# Reading a Two-Helix Binder, One Mutant at a Time

The target is a DUF1643 domain-containing protein from Alphaproteobacteria.

Target sequence: MITKADAILSDCENYRFFLERSWDDDLPKLPACMLNPSTGDADEDDPTIRRLTHFAKRWGYGGLAIVNLYPLRASEPSVMWASDKRSHDDNDQWLDAIIVVAKNSGNKLLIAWGNDGAWEGEADQFIQRVKKCSKTVELVTLGKTGHSNPRHPMARGRGRVADDQNMEAW

Starting binder: MKMSKKAKKVKKLFKLMKKYGISKKDTAIALYFIAFGLKYSDIKKMKITKEEKKALKKILKKLEKEEK

This is the structural model for those sequences.
Amino acid sequence: MITKADAILSDCENYRFFLERSWDDDLPKLPACMLNPSTGDADEDDPTIRRLTHFAKRWGYGGLAIVNLYPLRASEPSVMWASDKRSHDDNDQWLDAIIVVAKNSGNKLLIAWGNDGAWEGEADQFIQRVKKCSKTVELVTLGKTGHSNPRHPMARGRGRVADDQNMEAW
Amino acid sequence: MKMSKKAKKVKKLFKLMKKYGISKKDTAIALYFIAFGLKYSDIKKMKITKEEKKALKKILKKLEKEEK
């Protein structure tokens, strides 16, 4: 099913700047911005990536291209928030690159960082970056949380994203 | 080793960015090109300006020289 997988890490491997998956080279990849990478890498998918793959396939995409507000690899957001090294200078270039991907892949850019993305203003800064860089790229979501943040694909409880969730405008 | 060919090219691109003062915008376009494994013949189809295509071609030429 997945025919190609790759990731771009820092030399120390503590940071993941970019993750891609491909299952149909004739279809565009869905570009997405998440909160932070899980501990998965180029050869292994975690539940979040499998969930995003499900939605991307459902929406007619042939792959994923994923960047993060924070590039620090962590098993859970709480581990990331406890770190004073969650940022990395190289990540800004990847945040710019995913907008170029969106411009060349049908002008949709998924945002799905959950409520935690709003904590330090990084979510707002990314949204403004998209607006400044492009008049055509549309931010899309898996729906919004009760706090008006883009829902995370693995949201639990009442906020759980349905398997048939449609792409929704931000 | 899990570092891909793409990861090696990205590392060289960031070195070129610092060496030649390549703009953030032009670097982002080159990252897209590298990350997606695009070929030189694909540049004409990219949805970027004529000036951006020229800049990308210069970056790719510099990347080729740094590999030697």

Every structure and every outcome below is a computer prediction; none comes from a binding experiment.

## The middle of helix 2

Leu31 and Ala35 sit on helix 2 of the binder. Leu31 packs against the target's Gln93, Trp94 and Ala97, while the smaller Ala35 rests on target Phe18 and Trp94. One mutant enlarges both, with p.Leu31Trp and p.Ala35Met. Might it be expected to bind the target more poorly?

Yes, much poorer binding is predicted, and the starting design remains the running best. The model settles on no reliable placement for this mutant, so there are no new contacts to read. Perhaps the added bulk is hard to fit here, though the pair can't be separated.

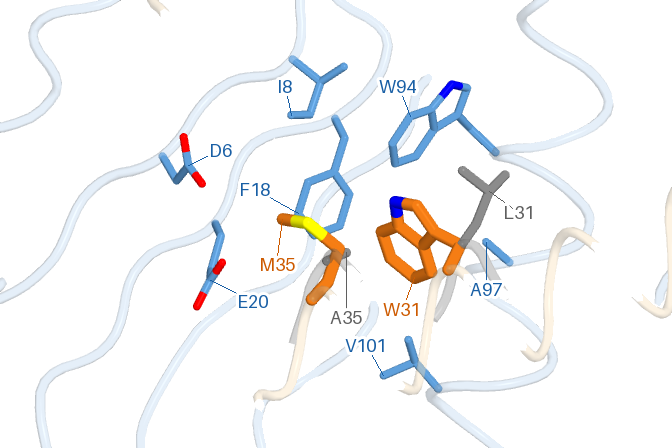
Close-up of p.Leu31Trp and p.Ala35Met, with the old side chains in gray, the new ones in orange and target residues including Phe18, Trp94 and Ala97 in blue. The close-ups each come from a single predicted structure, whose polar contacts are dashed; the text counts only contacts that most of the models share.

Next come p.Lys24His and p.Tyr32Asn, also on helix 2. Lys24 lies along target Gln93, and Tyr32 covers target Val100, Val101 and Asn104. Which better describes this mutant: a stronger binder than the running best, or a weaker one?

A far weaker one, by prediction, so neither substitution is kept. His24 still packs on Gln93 and adds a hydrogen bond to it, but Asn32 reaches only Val100. A likely factor is that a small polar side chain replaces an aromatic ring that had covered two valines.

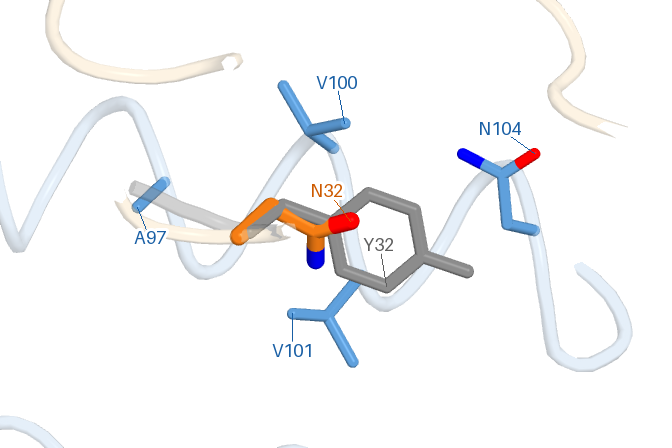
Close-up of p.Tyr32Asn beside the target's Ala97, Val100, Val101 and Asn104.

The next mutant combines p.Lys2Tyr, p.Thr27Ser and p.Ile29Trp. Lys2, in the loop before helix 1, has no steady contact with the target. On helix 2, Thr27 packs on target Gln93 and Ile29 on target Val100. Is this a neutral change as far as binding goes?

No, it's predicted to be strongly detrimental, and the running best stands. Tyr2 finds no steady partner, Ser27 only skims Gln93, and Trp29 stays on Val100. Lys24 gains a salt bridge with target Asp92, yet Ala28 loses its packing on target Ala97. These shifts don't fully explain so large a drop; the bulk of Trp29 may be disturbing its neighbors.

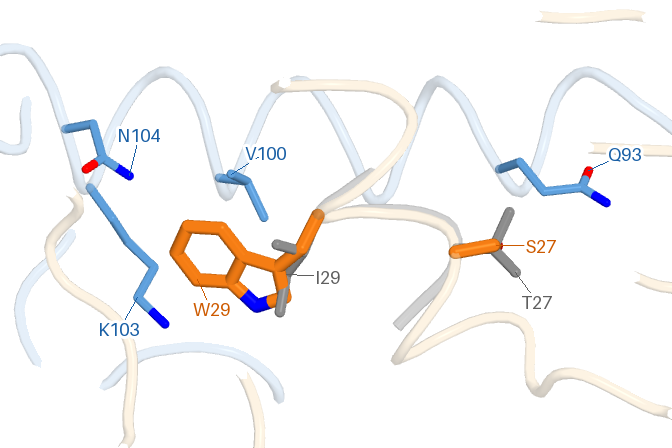
Close-up of p.Ile29Trp and p.Thr27Ser near the target's Gln93, Val100, Lys103 and Asn104.

## Helix 2 and the loops

Now Ile29 is trimmed instead, with p.Ile29Val, alongside p.Ile48Val in the loop after helix 2. Ile29 packs on target Val100; Ile48 touches nothing steadily. Would you expect the pair to loosen this binder's hold on the target?

No, the hold is predicted to tighten, and both substitutions carry forward in a new running best. Val29 and Val48 each just graze Val100. The clearer gains are elsewhere: Val10 on helix 1 now packs on target Ile8, and Lys24 forms a salt bridge with target Asp92. Less bulk at the two positions may let the neighbors settle better, but the contacts can't say which substitution matters.

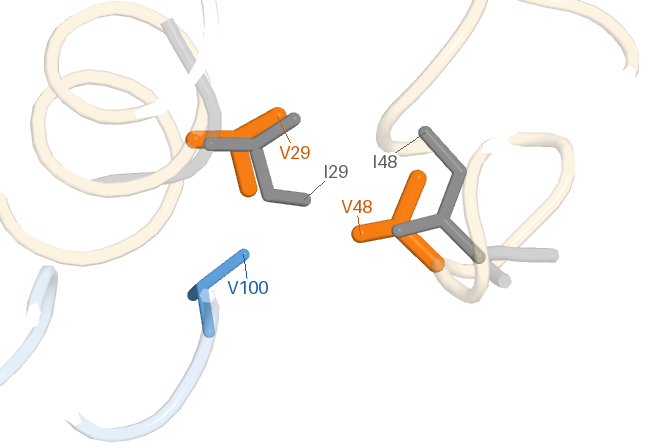
Close-up of p.Ile29Val and p.Ile48Val by the target's Val100.

From this design, one mutant carries p.Met1His, p.Met17Ser and p.Tyr32Lys. Met1, in the first loop, brushes target Glu13; Met17, on helix 1, packs on target Gln93; Tyr32 still covers Val100, Val101 and Asn104. Is the mutant likely to be stickier toward the target?

No, it's likely much less sticky, according to the predictions, and none of the three is kept. No trustworthy pose emerges. One plausible contributor is Lys32, which swaps an aromatic ring for a charged chain beside two target valines.

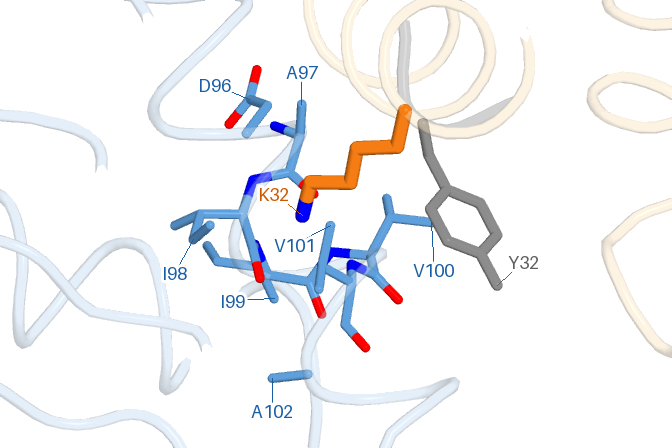
Close-up of p.Tyr32Lys laid onto the earlier design's pose, near the target's Val100 and Val101.

## Across both helices

Four substitutions arrive together next: p.Phe14Leu on helix 1, and p.Lys24Glu, p.Ala28Ser and p.Leu31Val on helix 2. Phe14 packs on target Asp90 and Gln93. Lys24 pairs with Asp92 and lies on Gln93, Ala28 sits against Asp96 and Ala97, and Leu31 touches Gln93, Trp94 and Ala97. Might this mutant be expected to bind the target more poorly?

Yes, far poorer binding is expected, and the running best is unchanged. Leu14 keeps only Gln93, Ser28 only Asp96, and Val31 only Trp94 and Ala97. Val10 loses Ile8, though Lys6 gains a salt bridge with target Asp6 and Phe36 packs on target Phe18. Glu24 now sits near Asp96, and this meeting of two negative charges probably contributes to the loss.

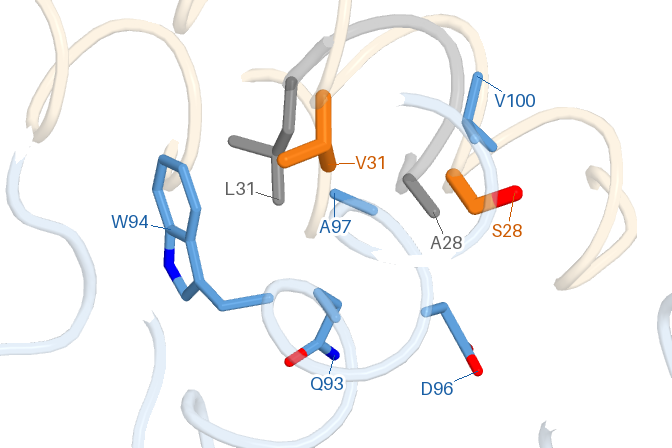
Close-up of p.Leu31Val and p.Ala28Ser against the target's Gln93, Trp94, Asp96, Ala97 and Val100.

Another mutant brings p.Lys18Gln on helix 1, p.Tyr32Trp on helix 2 and p.Lys47Ile in the following loop. Lys18 has no steady target contact, Tyr32 covers its usual trio, and the backbone of Lys47 hydrogen-bonds to target Asn104. Stronger binder than the running best, or weaker?

Much weaker, the model predicts, and nothing is carried forward. Trp32 packs on the same three residues, and Gln18 gains a hydrogen bond to target Asp90. Elsewhere Met1 packs on target Ala42, Lys11 bonds to the backbone of target Leu9, and Lys15 pairs with target Asp11. Against that, Ile47 barely meets Asn104 and its backbone bond is gone, Met17 leaves Gln93, and Ala35 leaves Phe18. The lost hydrogen bond may matter, but the contacts leave much of the result unexplained.

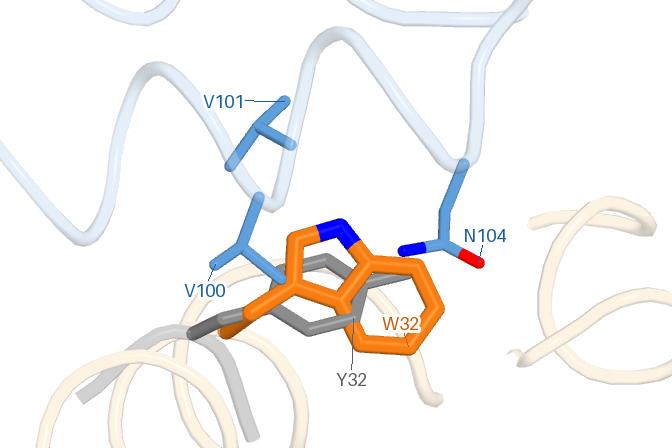
Close-up of p.Tyr32Trp with the target's Val100, Val101 and Asn104.

Then p.Lys18Ala on helix 1 joins p.Lys24Arg, p.Ala28Leu and p.Leu31Glu on helix 2. Lys18 is still without a steady partner, Lys24 pairs with Asp92, Ala28 packs on Asp96 and Ala97, and Leu31 sits on Gln93, Trp94 and Ala97. Is this a neutral change for binding?

No, it's predicted to be severely detrimental, and the running best holds. The interface can't be placed with confidence. Glu31 is a reasonable suspect, since it puts a charge where a greasy side chain had met Trp94 and Ala97, but three other substitutions came with it.

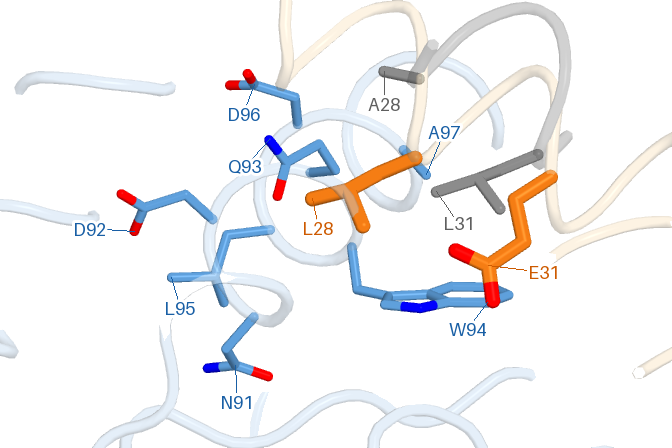
Close-up of p.Ala28Leu and p.Leu31Glu laid onto the earlier design's pose, near the target's Gln93, Trp94, Asp96 and Ala97.

The next set is p.Lys6Arg and p.Phe14Val on helix 1, with p.Tyr32Glu and p.Phe36Gln on helix 2. Lys6 lies near the like charge of target Lys4, Phe14 packs on Asp90 and Gln93, and Tyr32 covers Val100, Val101 and Asn104. Phe36 rests on target Lys29, Ala65 and Val101. Would you expect these to loosen the binder's hold?

Yes, the hold is predicted to loosen greatly, so all four are dropped. Again there is no dependable pose. Three aromatic side chains disappear at once, which probably costs a good deal of nonpolar contact.

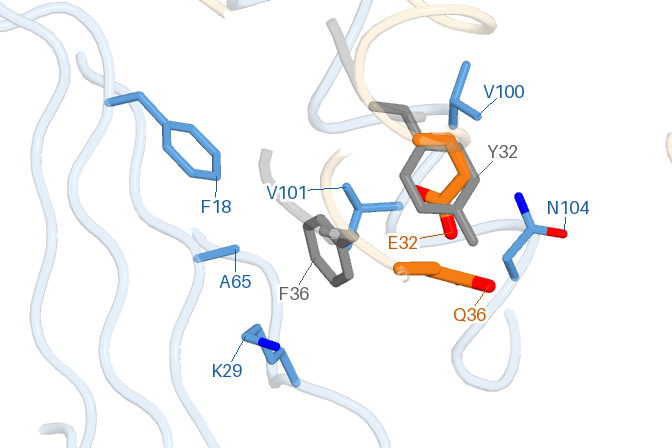
Close-up of p.Tyr32Glu and p.Phe36Gln around the target's Phe18, Lys29, Ala65, Val100, Val101 and Asn104.

## Around Trp94 and Asp96

The pair p.Leu31Trp and p.Ala35Met returns, this time on the background with Val29 and Val48. Leu31 and Ala35 make the same contacts as at the start: Gln93, Trp94 and Ala97 for one, Phe18 and Trp94 for the other. Is the pair likely to make this binder stickier?

No, it's likely far less sticky, by prediction, and the running best stays put. Here a pose can be read. Trp31 packs on Phe18, Trp94 and Ala97, but Met35 just skims Phe18. Ala7, Phe14 and Lys47 pick up target Thr3, Met1 and Lys103, while Val10 loses Trp94, Lys11 loses its salt bridge with Asp11, and Thr27 loses Gln93. The larger side chains may be pushing established contacts out of place.

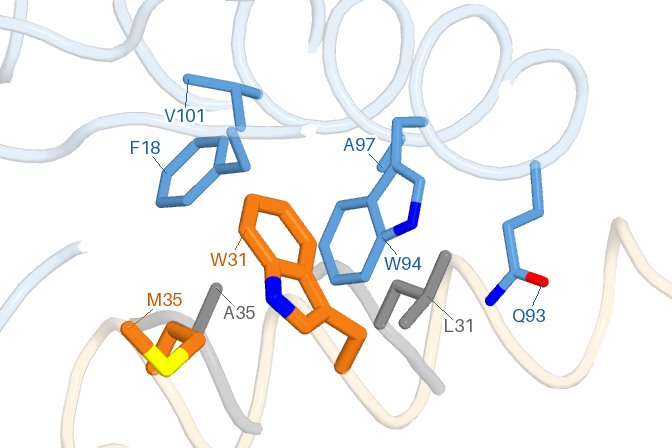
Close-up of p.Leu31Trp and p.Ala35Met with the target's Phe18, Gln93, Trp94, Ala97 and Val101.

A different trio is p.Met17Arg on helix 1 with p.Lys25Ala and p.Ala28Asp on helix 2. Met17 packs on Gln93, Lys25 grazes target Cys133, and Ala28 sits on Asp96 and Ala97. Might this mutant be expected to bind more poorly?

Yes, much more poorly, the predictions say, and the trio is set aside. Arg17 scarcely meets Gln93, and Ala25 meets nothing steadily. Lys24 trades its contacts with Asp92 and Gln93 for a salt bridge with Asp96, near the like charge of target Arg129, and Val10 leaves Ile8. Asp28 packs on Asp96, so repulsion between two negative charges is a likely part of the problem.

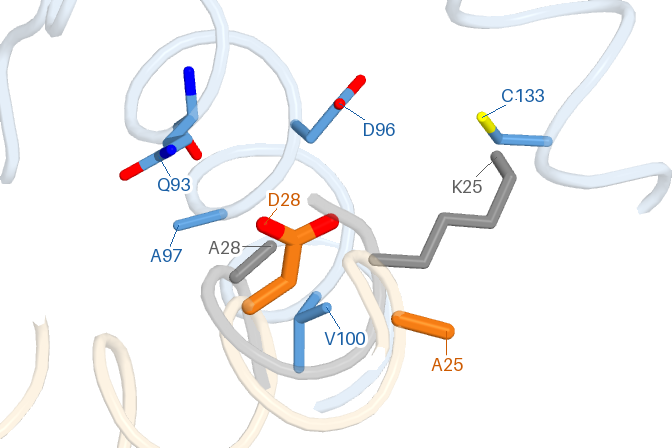
Close-up of p.Ala28Asp and p.Lys25Ala by the target's Gln93, Asp96, Ala97, Val100 and Cys133.

## Leu31, Phe14 and their neighbors

Two adjacent helix 2 residues change next, through p.Leu31Arg and p.Tyr32Phe. Leu31 covers Gln93, Trp94 and Ala97; Tyr32 covers Val100, Val101 and Asn104. Would this be a stronger binder than the running best, or a weaker one?

A far weaker one is predicted, and neither substitution survives. No believable pose results. Arg31 brings charge to a largely nonpolar contact, which may be the larger fault, but Phe32 also lacks tyrosine's hydroxyl, and the two effects can't be told apart.

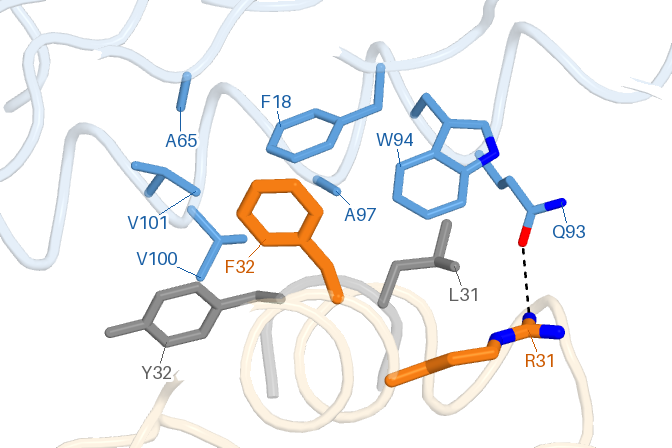
Close-up of p.Tyr32Phe and p.Leu31Arg near the target's Trp94, Ala97, Val100 and Val101.

The following mutant has p.Phe14Tyr on helix 1, p.Phe36Arg on helix 2 and p.Lys47Arg in the loop. Phe14 packs on Asp90 and Gln93, Phe36 on Lys29, Ala65 and Val101, and the Lys47 backbone holds Asn104. Are these neutral as far as binding goes?

No, they're predicted to be highly detrimental together, and the running best remains. The model offers no firm placement. Arg36 would bring a positive charge toward Lys29, a plausible source of trouble.

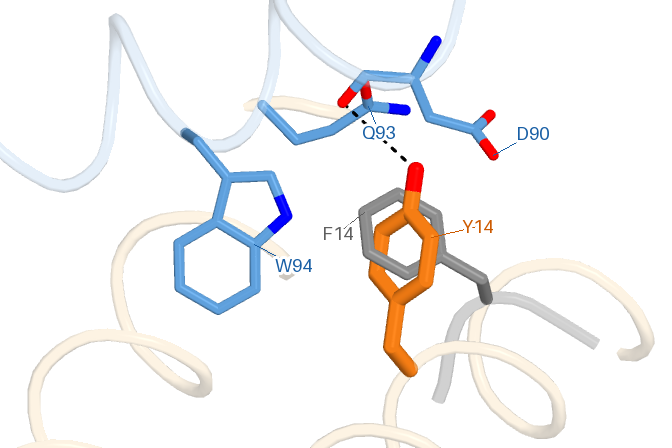
Close-up of p.Phe14Tyr beside the target's Asp90, Gln93 and Trp94.

Gentler swaps follow: p.Val10Ile on helix 1, and p.Leu31Val, p.Ala35Val and p.Phe36Met on helix 2. Val10 packs on Ile8 and Trp94, Leu31 on Gln93, Trp94 and Ala97, Ala35 on Phe18 and Trp94, and Phe36 on Lys29, Ala65 and Val101. Would you expect them to loosen the binder's hold?

No, the hold is predicted to be about the same, and the running best is retained without them. Ile10 keeps Trp94, Val31 keeps Trp94 and Ala97, Val35 keeps both its partners, and Met36 keeps only Lys29. All four remain nonpolar, which may be why the loss of some contacts is tolerated.

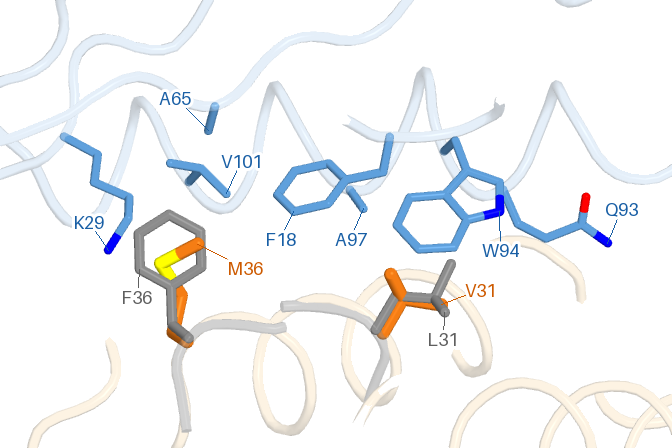
Close-up of p.Phe36Met and p.Leu31Val around the target's Phe18, Lys29, Gln93, Trp94 and Ala97.

## Helix 1 and the start of helix 2

Polar side chains come in with p.Phe14Asn and p.Met17Gln on helix 1 and p.Ala35Thr on helix 2. Phe14 packs on Asp90 and Gln93, Met17 on Gln93, and Ala35 on Phe18 and Trp94. Is this mutant likely to be stickier toward the target?

Yes, likely stickier, by prediction, and all three substitutions enter the new running best. Asn14 hydrogen-bonds to Gln93, Gln17 has no steady contact, and Thr35 still packs on Phe18 and Trp94. Thr35 is small enough to keep its place, but the contacts don't clearly explain the improvement.

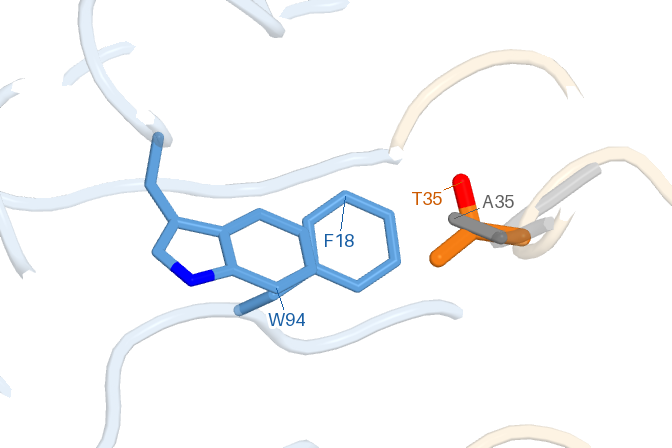
Close-up of p.Ala35Thr with the target's Phe18 and Trp94.

Position 14 then changes back, with p.Asn14Phe, alongside p.Lys18Arg on helix 1 and p.Lys24Arg and p.Lys25Met on helix 2. Asn14 bonds to Gln93, the Lys24 side chain bonds to the backbone of target Asp89, and Lys18 and Lys25 have no steady contacts. Might this mutant be expected to bind more poorly?

No, it should bind better, according to the model, and all four carry forward. Phe14 packs on Asp90, Gln93 and Trp94, Arg18 brushes Asp90, and Met25 packs on Asp96 and Cys133. Arg24 forms salt bridges with Asp92 and Asp96 and bonds to the backbone of Asp92, despite lying close to Arg129. Lys6 also loses an unfavorable closeness to Lys29. A positive charge between two acidic residues probably helps, though credit is shared among four substitutions.

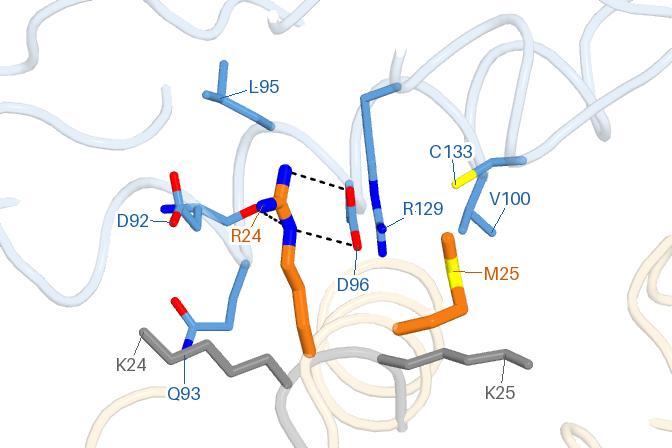
Close-up of p.Lys24Arg and p.Lys25Met near the target's Asp92, Asp96, Arg129 and Cys133.

## From the first loop to helix 2

One mutant now spans p.Ser4Gly in the first loop, p.Ala7Leu on helix 1, and p.Arg24Lys and p.Thr35Asp on helix 2. Ser4 grazes target Asp6 and Ala7 grazes Ile8; Arg24 bridges Asp92 and Asp96, and Thr35 packs on Phe18 and Trp94. Stronger than the running best, or weaker?

Much weaker, the prediction says, so the running best is untouched. Gly4 and Leu7 hold nothing steadily, Lys24 keeps a salt bridge with Asp92 but not Asp96, and both Val10 and Phe14 lose Trp94. Asp35 loses Trp94 too and sits near target Glu20, where like charges likely repel.

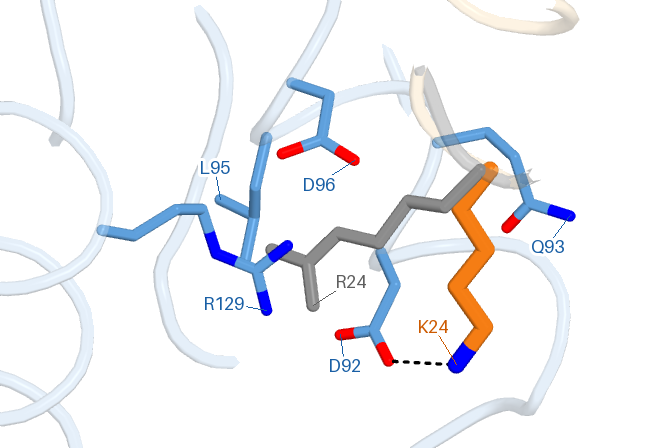
Close-up of p.Arg24Lys by the target's Asp92, Gln93, Asp96 and Arg129.

Another mutant pairs p.Ala7Ile and p.Lys11Thr on helix 1 with p.Leu31Asp and p.Tyr32Phe on helix 2. Ala7 skims Ile8, Lys11 forms a salt bridge with Asp11, Leu31 packs on Gln93, Trp94 and Ala97, and Tyr32 covers Val100, Val101 and Asn104. Is this a neutral change?

No, it's predicted to be very detrimental, and none of it is kept. The pose is too uncertain to interpret. Asp31 places a negative charge against Trp94 and Ala97, a likely but unproven cause.

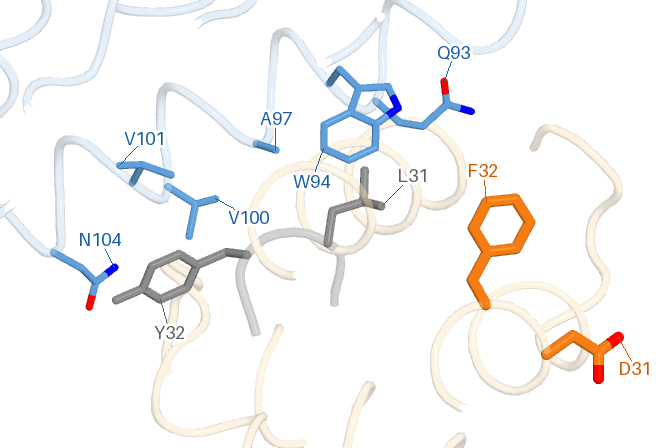
Close-up of p.Tyr32Phe and p.Leu31Asp laid onto the earlier design's pose, with the target's Trp94, Ala97, Val100 and Val101.

## The whole complex

The overall best is the mutant that restored Phe14 and introduced Arg18, Arg24 and Met25. It also carries Gln17, Val29, Thr35 and Val48, and it is predicted to bind far better than the starting design.

Final binder: MKMSKKAKKVKKLFKLQRKYGISRMDTAVALYFITFGLKYSDIKKMKVTKEEKKALKKILKKLEKEEK

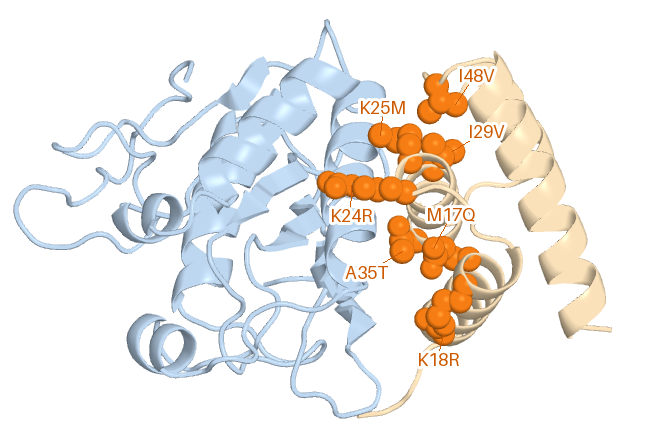
The whole final complex, with the target in pale blue, the binder in pale orange and the side chains that differ from the start as orange spheres.

## What this target wants from a binder

The predictions favor a nonpolar stripe along helix 2, flanked by positive charge. At position 31, leucine suits target Gln93, Trp94 and Ala97. Valine is tolerated in one combination, while tryptophan and charged residues appear only in much weaker mutants. Tyr32 is best left alone: every replacement, even phenylalanine or tryptophan, comes with a large predicted loss, though never tested by itself. Position 35 favors something compact, such as alanine, valine or threonine, against Phe18 and Trp94; methionine and aspartate fare badly in company. Phe36 can apparently become methionine, but glutamine and arginine occur only in poor combinations.

Near the target's Asp92 and Asp96, position 24 favors a positive side chain, with arginine making the fullest contacts in the final design. Arginine also appears in one failed combination, so it is no guarantee. Ala28 seems to want to stay small and uncharged, as serine, leucine and aspartate all arrive in losing sets. Met25 adds packing on Asp96 and Cys133.

On helix 1, Phe14 gives broad packing on Asp90, Gln93 and Trp94, although asparagine is also accepted in one improved design. Val10 supports it against Ile8 and Trp94, and Lys6 and Lys11 suit the acidic Glu20 and Asp11. In the loop after helix 2, the Lys47 backbone bond to Asn104 is worth preserving.

Above all, the predictions advise against negative charge facing Asp96 or Glu20, charge of either sign against Trp94 and Ala97, and bulky additions in the middle of helix 2. Because most substitutions came in groups, these remain preferences to test one at a time.